Client: The target is a methyltransferase type 12 domain-containing protein from Synechocystis, possibly just one domain of it, and the starting design is a 68-residue minibinder.

Target: MANSPRPTEQTREFFQQWQTYQRLIEHNYMAHRQIQQVVGTLIQQRFDRPFDLLDLGCGDAQAIAKTLVGSKISAYTGVDLSANALALAKKNLAALQRVALIEADFLTYLDDKKRTSPASFDLIHGGFALHHLFLEEKEQFFAHCFSLLRPGGCLVIYDVFRQPQQNRQQYIEAYLANAQSQWTALGPDQLQAIAKHINGCDFPELVATMAEIAQKAGFLPPEPLFTESNGFHHCLAFPVG

Starting design: SEELLKAIDETIDKIYESADKLVAQYPKVMANREKSSNRAEARILKAKMFDLFSDLFAYPTLYEEVAS

How does the binder sit?

Consultant: The structures and binding changes here all come from a prediction model's assessment of each variant, not from measurement. Two binder helices meet the target. In the first, Asp20 hydrogen-bonds to the target's Thr8 and Thr11, while Val23 and Tyr26 lie against its Phe14. The second sets Met49, Phe50, Phe53, Leu56 and Phe57 against an aromatic patch formed by the target's Phe14, Phe15 and Trp18. It also pairs Arg39 and Arg43 with acidic target residues, and Asp51 with the target's Ser82 to Asn84.

Client: The first candidate combines Ala19Glu and Ser54Pro. Ala19 grazes the target's Thr11, while Ser54 rests on its Trp18 and hydrogen-bonds to its Asn84. What happens?

Consultant: The pair is predicted to be strongly deleterious, so the starting design remains the incumbent, the best so far. No reliable binding arrangement emerges. Proline lacks serine's hydroxyl and disrupts helical backbone hydrogen bonding, which makes it a plausible cause, but the new glutamate could contribute too.

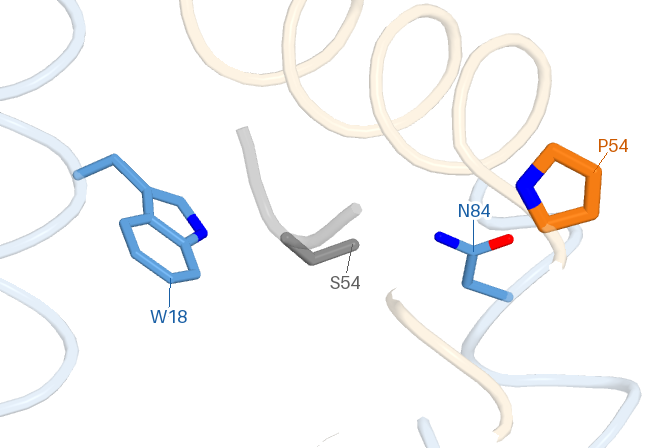
Ser54Pro, laid onto the earlier design's pose, is shown near Trp18 and Asn84, with the old side chain gray, the new one orange and target residues blue. Dashes in these pictures mark polar contacts in a single prediction; a bond that most other predictions lack is treated as absent in the text.

Client: What about Phe53Lys? That ring touches the target's Thr11, Phe14, Phe15 and Trp18.

Consultant: This replacement is predicted to be deleterious and is dropped. Lysine reaches the target's Phe15, Trp18 and Gln19 but loses Thr11 and Phe14. The binder's Tyr16, Ala19 and Lys46 pick up contacts with the aromatic patch, yet a thin, charged chain probably fills this nonpolar site less well than a ring.

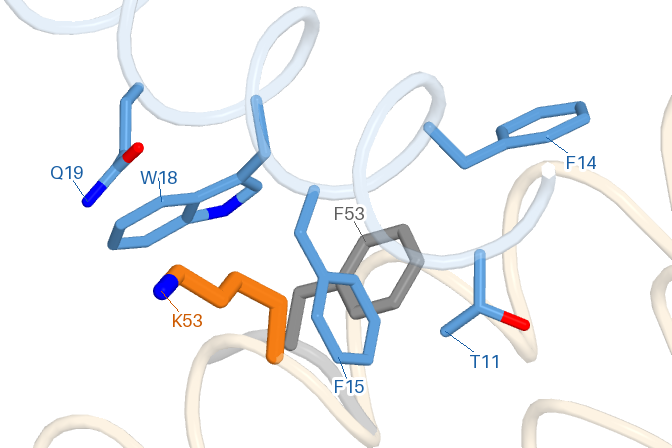
Phe53Lys is shown with the target's Thr11, Phe14, Phe15, Trp18 and Gln19.

Client: Suppose Phe53Arg replaces that same ring, together with Asp20Glu at the aspartate that bonds to the target's Thr8 and Thr11.

Consultant: Together they are predicted to be strongly deleterious, and the incumbent stands. Glu20 preserves the hydrogen bonds, whereas Arg53 keeps only the target's Phe15 and Trp18. Several surrounding contacts shift, including the loss of the binder's Ser54 from Trp18. Charge in the aromatic patch again looks unfavorable, although the longer acid may share the blame.

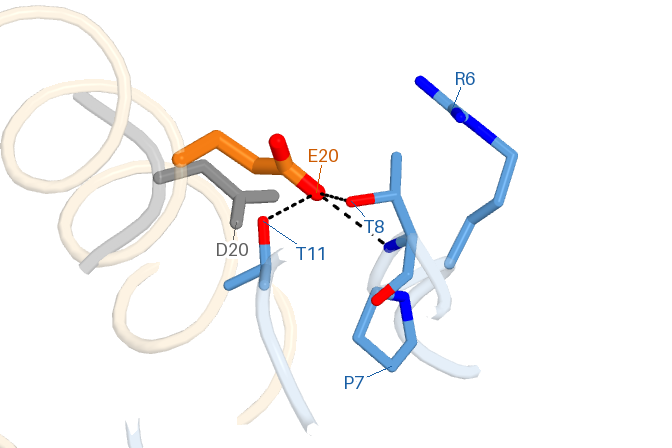
Asp20Glu is shown with the target's Arg6, Pro7, Thr8 and Thr11.

Client: How do Lys46Tyr and Ala47Met fare? The lysine only brushes the target's His197, and the alanine sits against its Leu81.

Consultant: The combination is predicted to be deleterious, so neither is kept. Tyr46 lies against His197 and hydrogen-bonds to it, and Met47 touches the target's Ser82 as well as Leu81. However, the binder's Asp51 loses its bond to the backbone of the target's Asn84. The added bulk may disturb the neighboring fit, so extra contacts need not mean a better design.

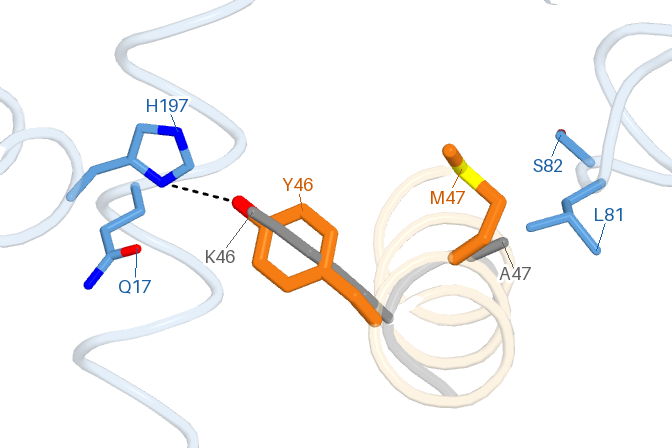
Lys46Tyr and Ala47Met are shown with the target's Leu81, Ser82 and His197.

Client: Take Glu17Leu with Arg39Lys. Glu17 hardly meets the target's Arg6, while Arg39 rests on its Phe134 and forms a salt bridge with its Glu137.

Consultant: These are predicted to be neutral, leaving the incumbent in place. Leu17 stays at the fringe of Arg6. Lys39 still touches Glu137 but gives up the salt bridge and the Phe134 contact. Those interactions appear dispensable, unless the two replacements offset each other.

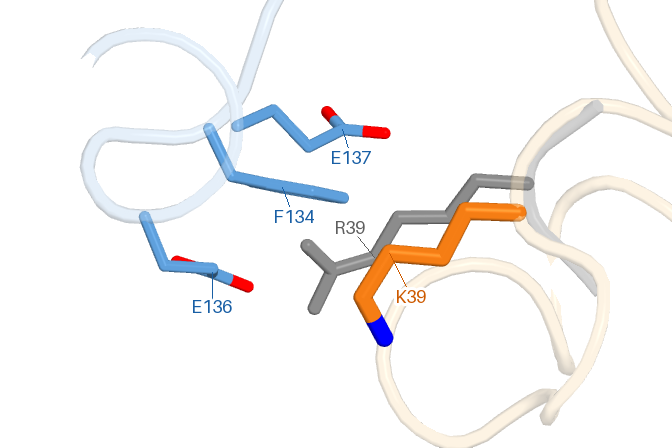
Arg39Lys is shown with the target's Phe134, Glu136 and Glu137.

Client: And Glu17Gln alone, removing the charge that skims the target's Arg6?

Consultant: That is predicted to be neutral too, and it is not adopted. Gln17 makes no lasting contact with the target. With leucine also tolerated, this position seems to contribute little.

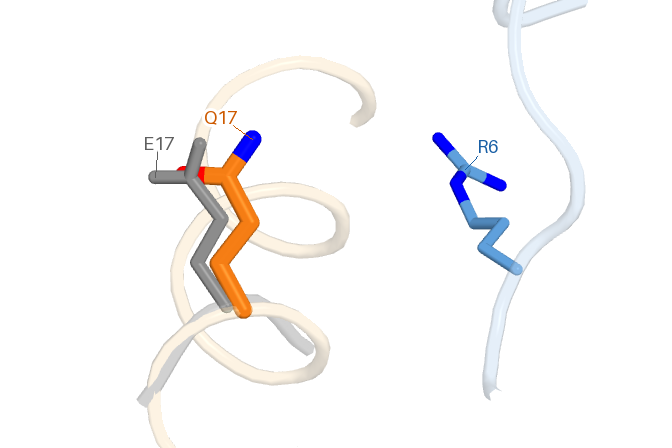
Glu17Gln is shown with the target's Arg6.

Client: Next come Met49Gln and Phe53Ile. Met49 leans on the target's Phe14, and Phe53 spans its Thr11 and the aromatic patch.

Consultant: This candidate is predicted to be strongly deleterious and is set aside. The model cannot place it on the target with confidence. One side chain becomes polar while the other becomes smaller and branched, which could erode the nonpolar center of the interface. Their separate effects are unknown.

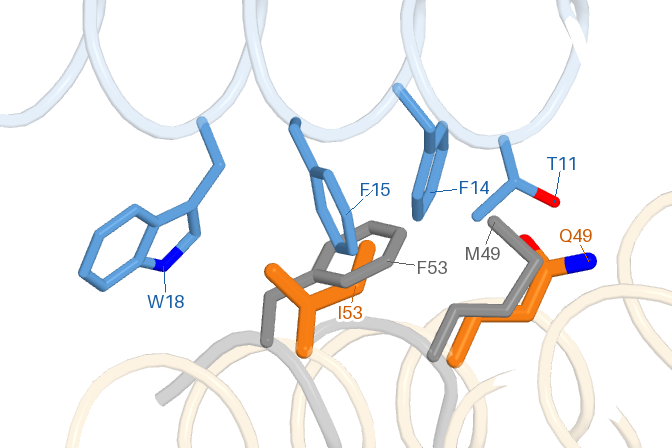
Met49Gln and Phe53Ile are shown with the target's Thr11, Phe14, Phe15 and Trp18.

Client: What do Asp20Gln and Ala40Ser do? Asp20 bonds to the target's Thr8 and Thr11, including the Thr8 backbone, and Ala40 touches its Asp105.

Consultant: They are predicted to be deleterious, so the incumbent is unchanged. Ser40 keeps the Asp105 contact. Gln20 lies against the target's Pro7 and Thr11 and retains the backbone bond, but loses the bonds to both threonine side chains. New hydrogen bonds from the binder's Asp13 and Lys46 apparently do not compensate. A carboxylate may suit those hydroxyls better than an amide, though the serine's effect is not separated out.

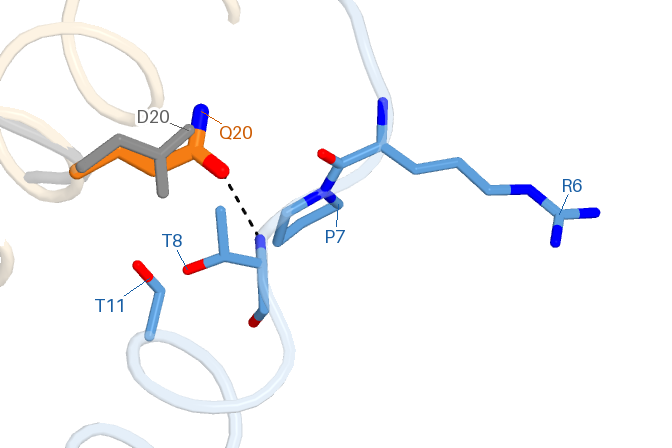
Asp20Gln is shown with the target's Arg6, Pro7, Thr8 and Thr11.

Client: Consider Arg33Ile with Phe50Leu. Arg33, in the binder's loop, lightly touches the target's Phe134 and Gly200, and Phe50 lies on its Trp18.

Consultant: The result is predicted to be strongly deleterious, and both are discarded. With no dependable model of the complex, contacts cannot explain it. Isoleucine might unsettle the loop, or leucine might fit poorly beside Trp18.

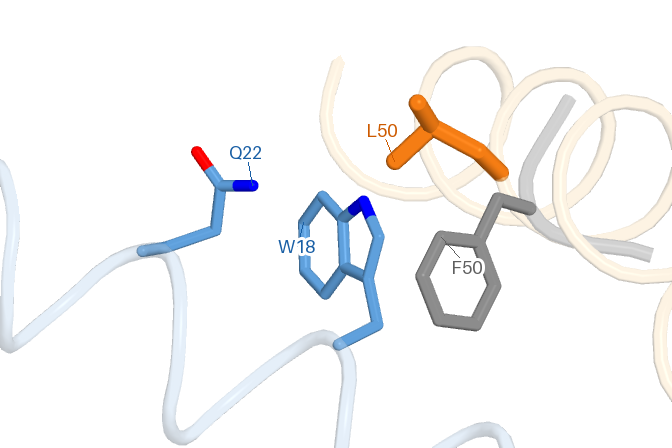
Phe50Leu is shown with the target's Trp18 and Gln22.

Client: What if Phe50Asn alone replaces that ring beside the target's Trp18?

Consultant: It is predicted to be beneficial and becomes the incumbent. Asn50 still touches Trp18, with no new hydrogen bond to the target, so the contacts do not explain the gain. A small polar residue may simply sit more comfortably there. Position 50 evidently needs no ring, which cautions against blaming the previous outcome on losing one.

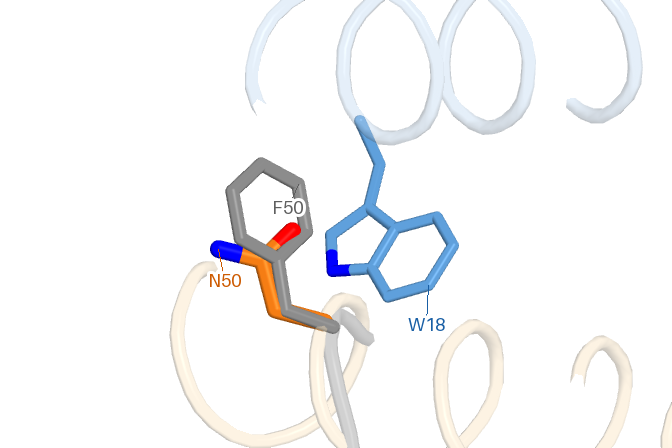
Phe50Asn is shown with the target's Trp18.

Client: With Asn50 in place, how about Phe57Tyr, at another ring resting on the target's Trp18?

Consultant: This one is predicted to be neutral, so Phe57 stays. Tyrosine keeps the Trp18 contact, and its hydroxyl finds no bonding partner on the target. The shared ring probably does the work.

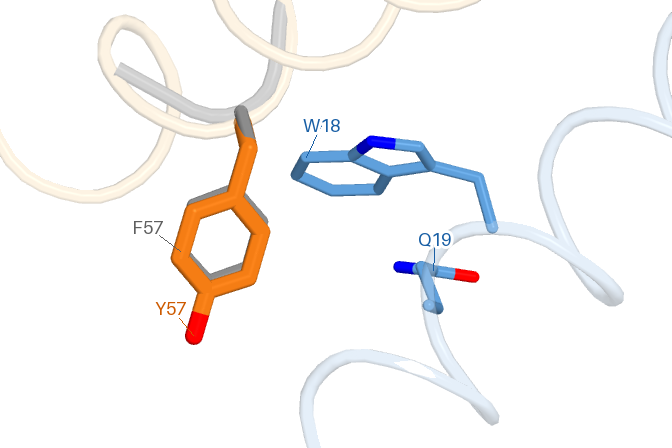
Phe57Tyr is shown with the target's Trp18 and Gln19.

Client: Now Pro27Leu and Pro60Leu, one in each helix. Neither proline has a persistent contact with the target.

Consultant: The pair is predicted to be strongly beneficial, and both join Asn50 in the new incumbent. Leu27 reaches the target's Gln10 and Phe14, and Leu60 reaches its Phe15. The binder's Arg39 regains a salt bridge with the target's Glu137, while Ser54 loses its hydrogen bond to the target's Asn84. The leucines likely extend nonpolar coverage of the aromatic patch, and removing prolines may also steady the helices. Neither replacement can be credited alone.

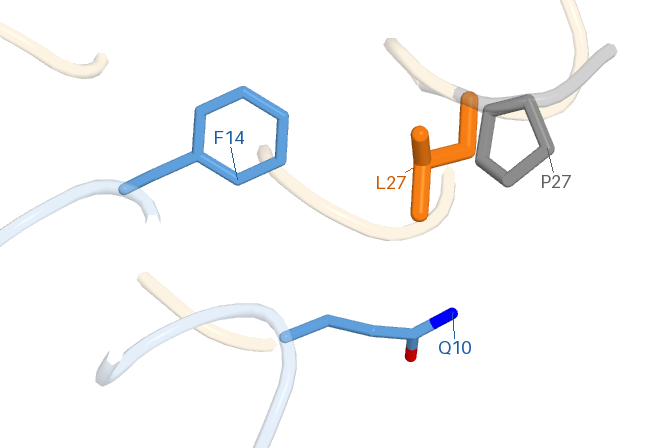
Pro27Leu is shown with the target's Gln10 and Phe14.

Client: What does Asp55Ser do? In this incumbent, Asp55 just grazes the target's Asn84.

Consultant: The change is predicted to be neutral and is not carried forward. Serine is equally marginal against Asn84, suggesting that the charge matters little. A salt bridge between the binder's Asp13 and the target's Arg6 also disappears, with no evident net cost.

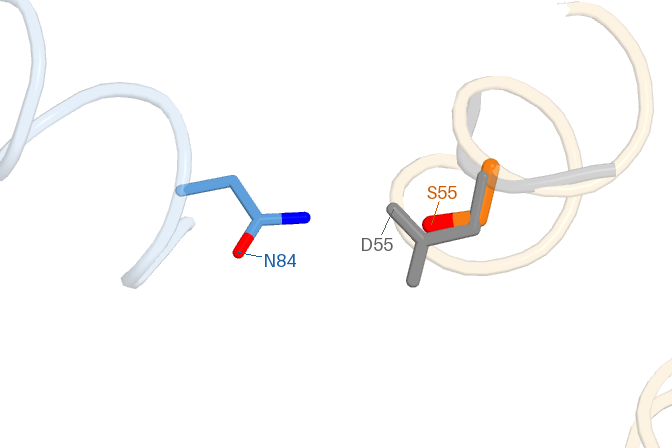
Asp55Ser is shown with the target's Asn84.

Client: How about Val23Trp with Leu27Ile? Both current residues touch the target's Gln10 and Phe14, and Val23 also meets its Thr11.

Consultant: That pairing is predicted to be strongly deleterious, so the incumbent holds. Trp23 keeps Gln10 and Phe14 but loses Thr11, and Ile27 no longer stays in contact with the target. The salt bridge from the binder's Asp13 is lost again. Tryptophan may be too bulky and hold the helix away, or isoleucine's branching near the backbone may deny it leucine's reach.

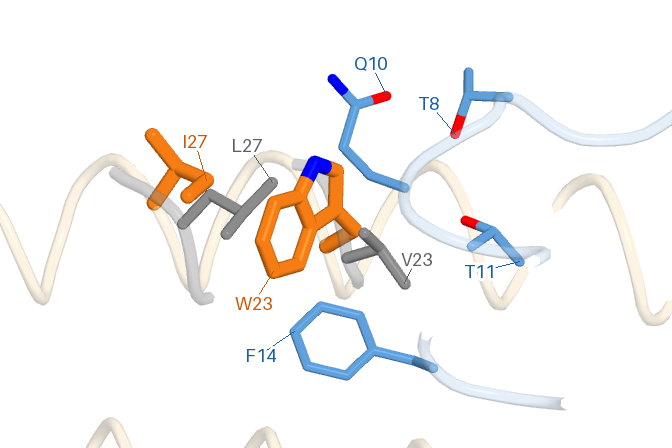
Val23Trp and Leu27Ile are shown with the target's Thr8, Gln10, Thr11 and Phe14.

Client: And Phe53Val, at the ring that meets the target's Thr11, Phe14, Phe15 and Trp18?

Consultant: Valine is predicted to be deleterious, and Phe53 is retained. Val53 touches all three aromatics but misses Thr11. The binder's Tyr16, Ala19 and Lys46 gain contacts with the patch, while Val23, Tyr26 and Leu27 all lose the target's Phe14. Being nonpolar seems insufficient here. Consistent with the lysine, arginine and isoleucine candidates, the site appears to need the ring's size and shape.

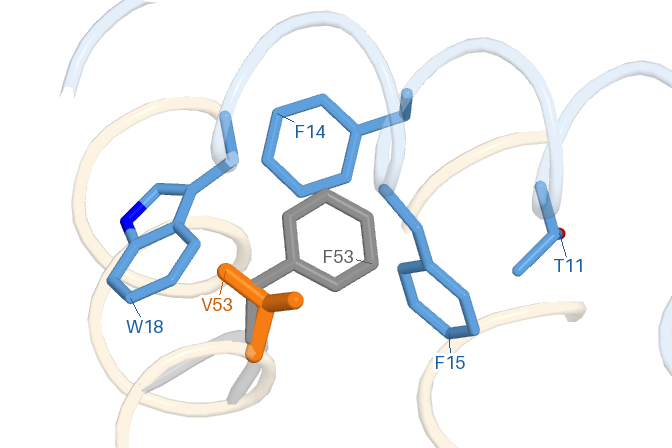
Phe53Val is shown with the target's Thr11, Phe14, Phe15 and Trp18.

Client: Which design comes out best overall?

Consultant: The one carrying Pro27Leu, Phe50Asn and Pro60Leu. Together these are predicted to be strongly beneficial relative to the start, and the interface is modelled with confidence.

Final design: SEELLKAIDETIDKIYESADKLVAQYLKVMANREKSSNRAEARILKAKMNDLFSDLFAYLTLYEEVAS

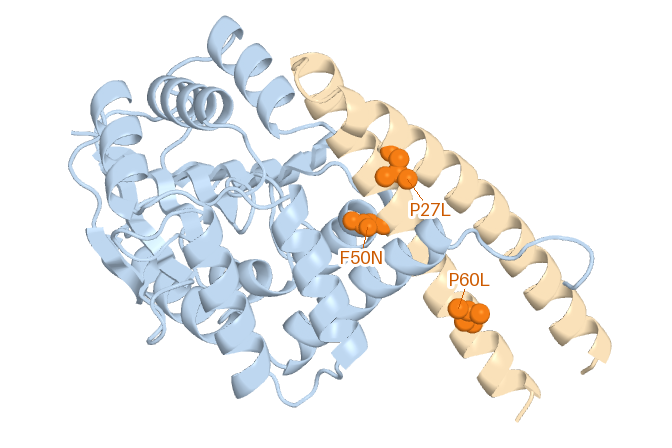
The whole final complex is shown with the target pale blue, the binder pale orange and the side chains that differ from the start as orange spheres.

Client: So what does this target want from a binder?

Consultant: The predictions favor broad, well-fitted nonpolar coverage of the target's Phe14, Phe15 and Trp18. On the binder, that means phenylalanine at 53, supported by Val23, Tyr26, Met49, Leu56, an aromatic ring at 57, and leucines at 27 and 60. Position 50 does better with asparagine than with phenylalanine.

Around that center, they favor keeping the binder's Asp20 against the target's Thr8 and Thr11. Asp51 bonding near the target's Ser82 and Arg43 pairing with its Asp105 and Glu137 also persist, though neither is tested directly. Binder positions 17 and 55 look tolerant, as perhaps does 39.

The predictions argue against charged or smaller residues at 53. On the less certain evidence of paired replacements, they also discourage proline in the contacting helices, amides at 20 or 49, and extra bulk at 23, 46 or 47.